Side-chain replacements in a minibinder against an Enterococcus nucleotide kinase

The target is a nucleotide kinase from Enterococcus, or possibly one domain of it. Its partner here is a helical minibinder of 81 residues.

Target sequence: MKKLILISGTMGIGKSTITEELSKQTKQSVYLDGDWCWMMNPFIVNEENKDMVINNIHFLLNSFINNSMINVIYFCWVMDEQKIVDRVLNGIALEDIDVQHSSLIASPEKLQKNFEGDITTGKRTLSDLQRSLDRLPKYTELRSRKIDISHYSVAETVSKIRKIILASS

Starting binder sequence: QERARLYRAFFELLRALESGDSKGLNAAMSKFSKEELEAFKDLAEEFAALFSENSSSESARKRYKIYIELAERLADAIKQQ

Predicted structure:
């Protein structure tokens, strides 16, 4: 039975790094970051573009579901509200799909430490860190398994998620 | 570029403070001009503001305190120039 693994988390928590490593350790898997569907110039957030982005995510996820060589689909995105998670799921064919949702959470200290490199290189700003910190509590309200990474390395986090995936058979 | 160099130096000072290496922190601060030390103090205060002394999160309160301590150490270094 195919698995769809949703991984949510605030900006800078490490969800893309963790998801990429998960996919590298999972045979017959594919990995999609929802932010890849926003790579447009200029970057404009309006209702038309939001609709396009969600439709493209649905197309890609359905395409992966229909591929006989793909057994595990990883999808990572901010998804800080249940309505966003529900909107992703409502557009894809989930018959005979094992859907699992984990949210990465962390202490403010861990999140700030994760931001240090990106702030140093100019990839992210203090304003970005503030927005990420403000978003962090929203994950406790989701219908997801919470994975607190405050004291875990990437490798430890990946190991923990893999155990959860296997146990949920 | 120049901003990245400032941030790298700032985080090095922060790591020295966090490790309890008072000699290393003092030595590192002595390499900077008064103007640079003032910029680091401003950054420490900006970071402290992200976490708030009165946050419900113990982690956030600890981050606030460490950045305030760094700002105080920088203020002392500025006075000694």
């Amino acid at each position: 039975m195919k698995k769809l693994i949703l991984i949510s988390g605030t900006m800078g928590i490490g969800k893309s790094t963790i998801t990429e490593e998960l996919s590298k350790q999972t045979k017959q898997s594919v990995y999609l970051d929802g932010d890849w569907c926003w790579m447009m110039n200029p970057f404009i957030v309006n209702e038309e573009n939001k609709d396009m982005v969600i439709n493209n995510i649905h197309f890609l996820l359905n395409s992966f579901i229909n591929n006989s060589m793909i057994n595990v689909i990883y999808f990572c995105w901010v998804m800080d509200e249940q309505k966003i998670v529900d909107r992703v799921l409502n557009g894809i064919a989930l018959e005979d799909i094992d859907v699992q949702h984990s949210s990465l959470i962390a202490s403010p200290e861990k999140l700030q430490k994760n931001f240090e490199g990106d702030i140093t290189t100019g990839k992210r700003t203090l304003s970005d860190l503030q927005r990420s910190l403000d978003r962090l509590p929203k994950y406790t309200e989701l219908r997801s398994r919470k994975i607190d990474i405050s004291h875990y390395s990437v490798a430890e986090t990946v190991s923990k998620i893999r155990k959860i995936i296997l146990a949920s058979s | 570029q120049e901003r990245a160099r400032l941030y790298r130096a700032f985080f090095e000072l922060l790591r020295a403070l966090e490790s309890g290496d008072s000699k290393g922190l003092n030595a590192a601060m002595s390499k900077f001009s008064k103007e640079e030390l003032e910029a680091f103090k401003d950054l420490a205060e900006e970071f402290a503001a992200l976490f708030s002394e009165n946050s419900s999160s113990e982690s956030a309160r600890k981050r606030y305190k460490i950045y305030i301590e760094l700002a105080e150490r920088l203020a002392d270094a500025i006075k000694q120039q």

The site is a mostly helical surface of the target. One stretch supplies Pro108, Glu109, Gln112, Glu116, Ile119 and Thr120, and after a loop another supplies Leu126, Leu129, Gln130 and Leu133. The binder faces them with helices 1, 3 and 4 and the loop following helix 3.

The structures and binding effects described here, however reasonable they look, are computed and have not been measured. Each mutant is made from, and compared with, the best design so far, called the reference.

The first mutant carries A60V, in binder helix 4, where the alanine rests against the target's Pro108. Predicted affinity is lower. The valine only grazes the proline, and nearby binder contacts disappear: Phe51 with target Gln112, and both the Ser59 hydrogen bond and the Arg63 salt bridge with target Glu109. A branched side chain probably cannot fit here without displacing its neighbors.

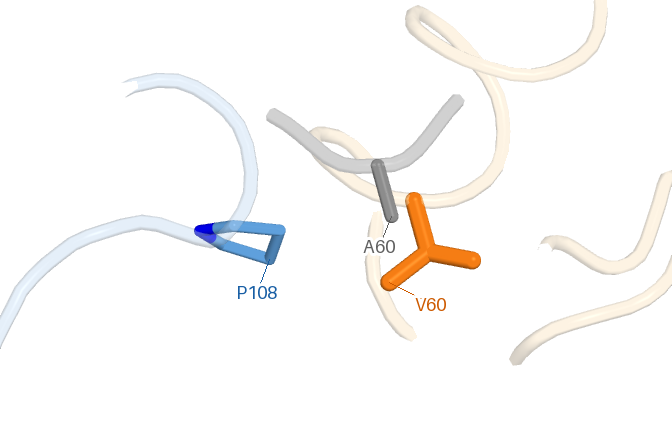
A60V beside target Pro108, with the old side chain in gray, the new one in orange and the target's residues in blue. The close-ups each come from a single predicted structure, whose polar contacts are dashed; the description keeps to bonds found in a majority of the models.

The next mutant combines A4L in helix 1 with E46G in helix 3. Binder Ala4 touches target Thr120, and binder Glu46 lies against target Leu126. The pair comes out far behind in the prediction, and no reliable bound arrangement is found. Leucine adds bulk, while glycine removes a packing side chain and tends to destabilize helices, but this mutant cannot apportion the blame.

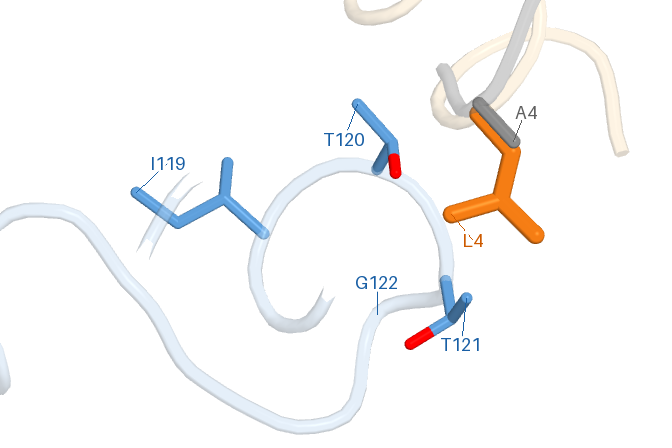
A4L, with target Ile119, Thr120, Thr121 and Gly122.

L50Y replaces a helix 3 leucine that sits against the target's Leu129 and Gln130. The calculation strongly disfavors it, leaving the binder's placement uncertain. A rigid aromatic ring with a polar tip may be unable to occupy the space that suits leucine.

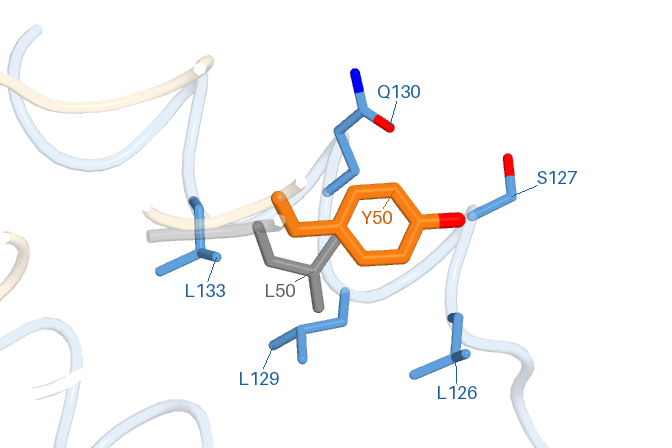
L50Y, with target Leu126, Ser127, Leu129, Gln130 and Leu133.

R63M changes a helix 4 arginine that packs and forms a salt bridge with target Glu109, hydrogen-bonds to Gln112, and lies near the similarly charged Lys113. The modelled interaction gets stronger, and this mutant becomes the reference. Methionine keeps the packing on Glu109, while binder Lys62 takes over the salt bridge. The likely advantage is that repulsion from target Lys113 is relieved without leaving the glutamate unpaired.

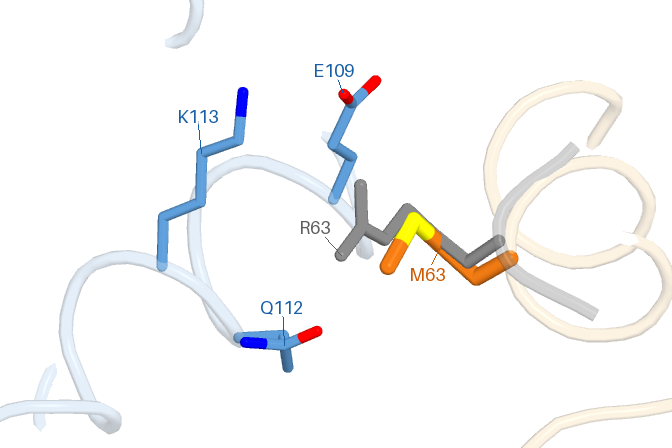
R63M, with target Glu109, Gln112 and Lys113.

A4Q puts glutamine in place of the helix 1 alanine that touches target Thr120. Predicted affinity is essentially unchanged, so the reference stands. Glutamine reaches both Thr120 and Thr121 of the target. There is evidently room for a flexible polar side chain, though the added contact brings no clear benefit.

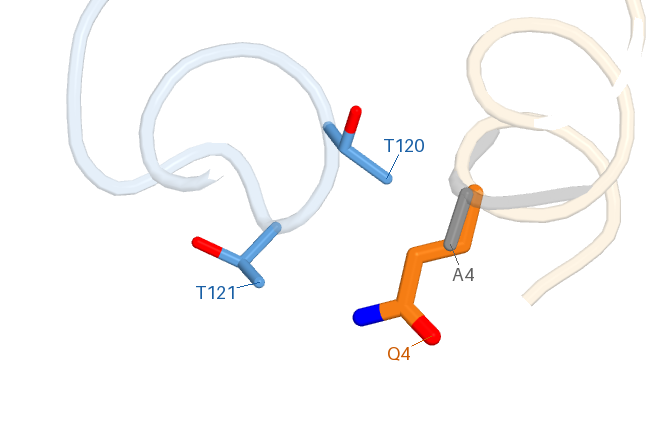
A4Q, with target Thr120 and Thr121.

N54Q lengthens a binder loop residue that has no persistent contact with the target. The mutant comes out level in the prediction and is not kept. Glutamine makes no lasting contact either, as might be expected when one amide replaces another away from the interface.

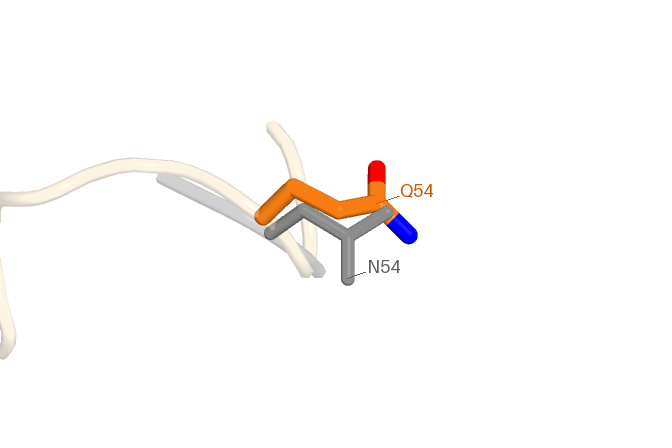
N54Q, with no target residue near enough to be drawn.

S59Y alters a helix 4 serine that touches target Pro108 and hydrogen-bonds to the backbone of Glu109. It is predicted to diminish binding greatly. Tyrosine packs on both residues and hydrogen-bonds to target Gln112, but the backbone bond is gone. Binder Phe51 also leaves Pro108, and Phe47 leaves target Ile119. The ring's new contacts apparently cannot make up for the close fit of the serine.

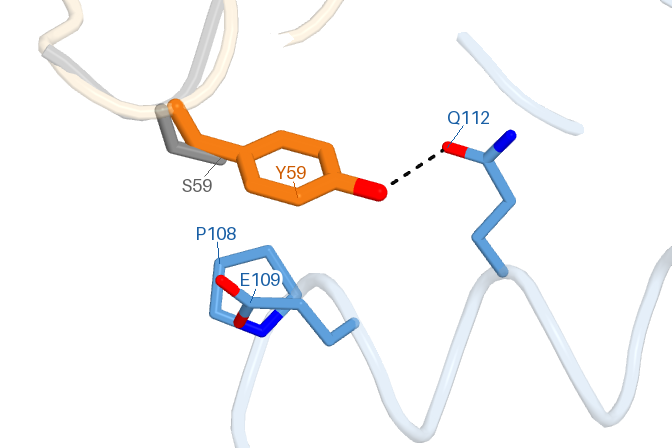
S59Y, with the old binder superimposed on the new pose, beside target Pro108, Glu109 and Gln112.

R3E reverses the charge of a helix 1 residue that only brushes the target from Ile119 to Gly122. The calculation shows no real preference, and the arginine stays. Glutamate forms no stable contact, which suggests that charge matters little at this fringe position.

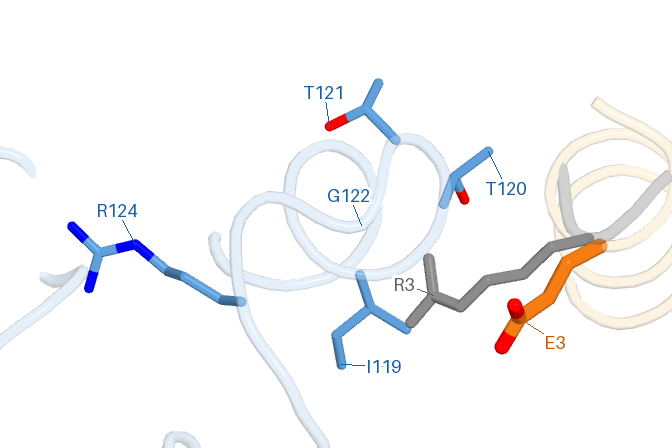
R3E, with target Ile119, Thr120, Thr121, Gly122 and Arg124.

F47L and K62E are made together. Phe47, in binder helix 3, lies against target Ile119 and Leu126, and Lys62, in helix 4, pairs with target Glu109. Predicted affinity is much lower. Leucine retains only the Leu126 contact, and the new glutamate has no steady partner. Reduced hydrophobic packing and the loss of the salt bridge are both plausible causes, and their effects cannot be separated.

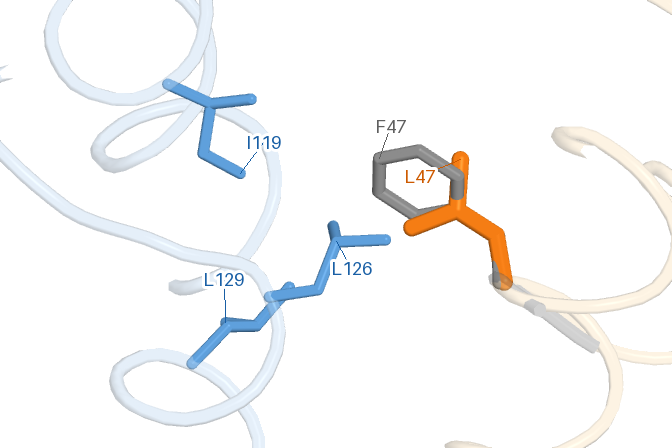
F47L, with target Ile119, Leu126 and Leu129.

Another double mutant joins A4Q to F51Y. Binder Ala4 touches target Thr120, while Phe51, in the loop after helix 3, contacts target Pro108, Gln112 and Leu133. The modelled interaction is about as strong as before, and neither replacement is kept. Gln4 again reaches Thr121. Tyr51 hydrogen-bonds to Gln112 and keeps Leu133, but loses Pro108. Binder Phe47 and Tyr67 gain packing on Gln112, while Glu46 parts from target Leu126. These gains and losses may roughly cancel.

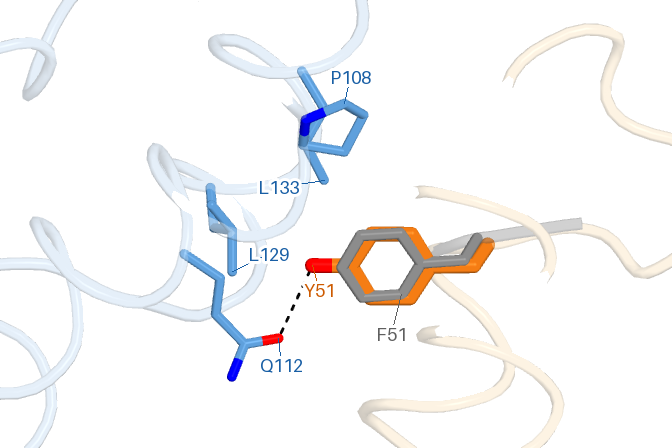
F51Y, with target Pro108, Gln112, Leu129 and Leu133.

A4L is now made alone, again replacing the alanine beside target Thr120. The mutant falls far behind in the prediction. The binder shifts, with leucine landing on target Gly122 and binder Phe47 coming away from Ile119. This replacement could therefore account for the earlier result with E46G, whose own effect remains unknown. Since glutamine is tolerated, size alone is not the explanation; leucine's branched, nonpolar end probably fits poorly beside the threonines.

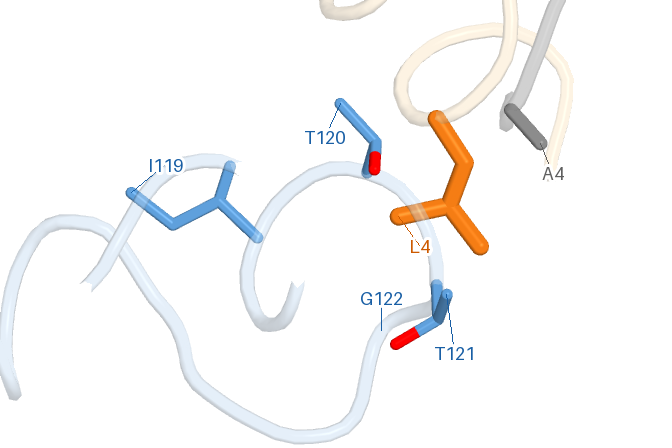
A4L as a single replacement, with target Ile119, Thr120, Thr121 and Gly122.

S59K substitutes lysine for the serine that touches target Pro108 and bonds to the Glu109 backbone. It is heavily disfavored by the calculation. Lysine still touches Pro108, but makes neither the backbone bond nor a salt bridge with the glutamate. Binder Lys62 loses its own salt bridge, Ala60 leaves Pro108, and Phe47 leaves Ile119. Taken with S59Y, this suggests that the position needs a short hydrogen-bonding group able to approach the target's main chain.

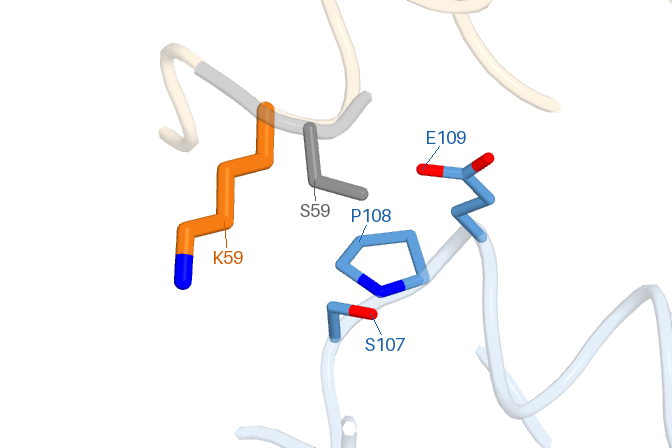
S59K, with target Ser107, Pro108 and Glu109.

F11L exchanges the helix 1 phenylalanine that lies against target Glu116 for leucine. The modelled interaction gets much weaker, and no dependable pose emerges. The broad ring may cover the glutamate's methylene groups, or support the binder's own helices, in a way that leucine cannot.

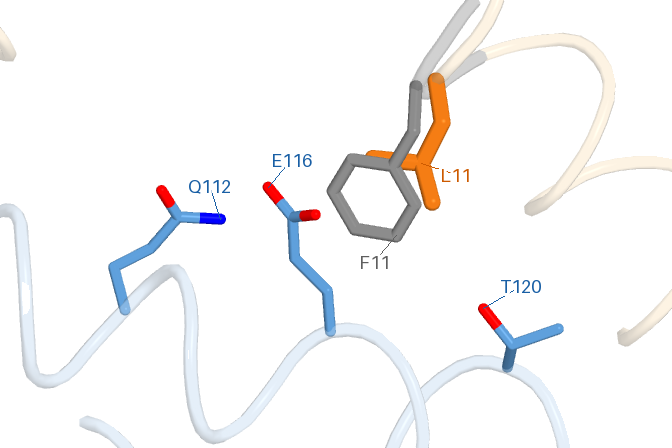
F11L, with target Gln112, Glu116 and Thr120.

Y7Q replaces a helix 1 tyrosine that, in the reference, contacts target Ile119, Thr120 and Leu126. This is predicted to diminish binding. Glutamine holds only Thr120, and binder Ala4 loses its contact with that residue. A narrow polar side chain is probably a poor cover for the isoleucine and leucine.

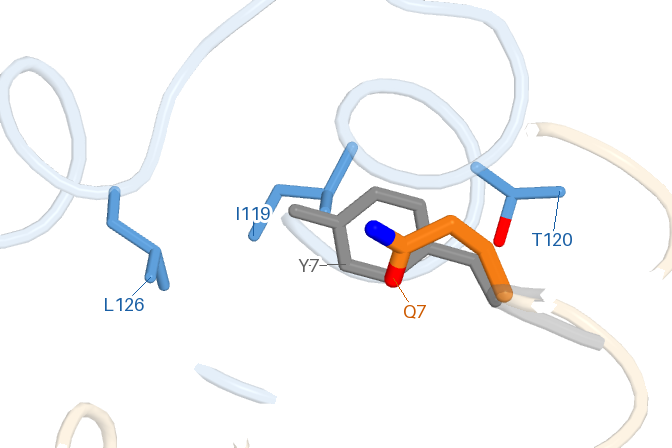
Y7Q, with target Ile119, Thr120 and Leu126.

S57N changes a binder loop serine that makes only glancing contact with target Pro108. Predicted affinity hardly moves, and the reference is retained. Asparagine packs against the proline, and binder Phe47 gains contact with target Gln112, but these additions seem to be worth little.

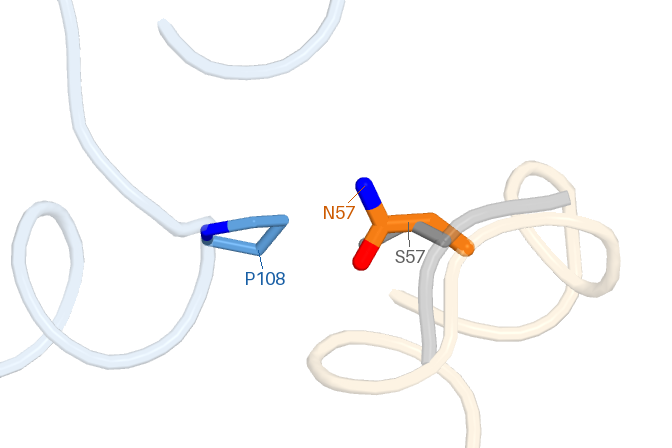
S57N, with target Pro108.

F11M puts methionine in place of the phenylalanine resting on target Glu116. Predicted affinity is far lower, again with no trustworthy placement of the binder. Neither a branched nor a flexible hydrophobic side chain substitutes here, which points to a need for the ring's size or flat shape.

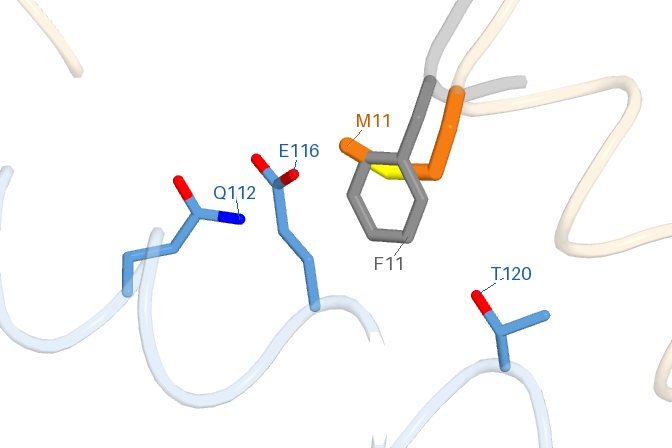
F11M, with target Gln112, Glu116 and Thr120.

L14Q is next combined with F51Y. Leu14, in binder helix 1, just skims target Glu116, and Phe51 contacts target Pro108, Gln112 and Leu133. The pair comes out ahead in the prediction and becomes the reference. Gln14 lies loosely near Gln112 and Glu116. Tyr51 hydrogen-bonds to Gln112 and this time keeps both Pro108 and Leu133. Binder Leu50 gains target Leu133, Phe47 trades Ile119 for Gln112, and Arg15 loses a salt bridge with Glu116. Glutamine may suit these polar surroundings better than leucine and let the tyrosine settle. However, F51Y gave no gain alongside A4Q, and neither L14Q nor F51Y is tested alone, so the credit belongs to the pair.

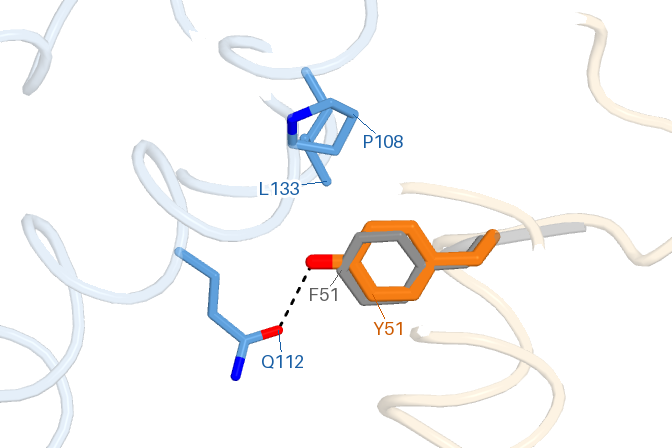
F51Y in the mutant that also carries L14Q, with target Pro108, Gln112 and Leu133.

This mutant is the best design overall. It carries L14Q, F51Y and R63M, its predicted affinity is much higher than that of the starting binder, and its interface is modelled with confidence.

Final binder sequence: QERARLYRAFFELQRALESGDSKGLNAAMSKFSKEELEAFKDLAEEFAALYSENSSSESARKMYKIYIELAERLADAIKQQ

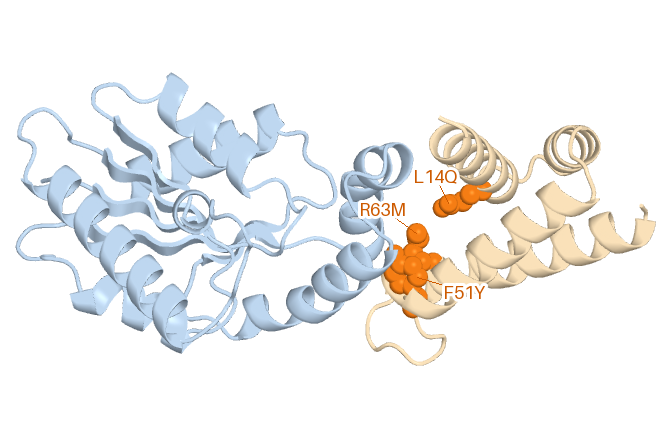
The whole final complex, with the target in pale blue, the binder in pale orange and the side chains that differ from the start as orange spheres.

Against this target, the predictions favor aromatic rings on binder helix 1, with Tyr7 over target Ile119 and Thr120 and Phe11 over Glu116. On helix 3 they favor Leu50 against the target's Leu129, Gln130 and Leu133, with Phe47 and Glu46 retained beside Leu126. Target Gln112 takes hydrogen bonds from binder Tyr51 and Tyr67, with Tyr51 favored in the company of Gln14. At target Pro108 and Glu109, the preferred binder residues are a small Ala60, a Ser59 that bonds to the backbone, an uncharged Met63, and Lys62 to supply the salt bridge.

The calculations argue against added bulk at binder positions 50, 59 and 60, leucine at 4, removal of the rings at 7 and 11, and a positive charge at 63 near target Lys113. They also disfavor F47L with K62E, and A4L with E46G, as pairs. The replacements tried at peripheral positions 3, 54 and 57 make little predicted difference, so the interface appears to depend chiefly on a close fit at its center.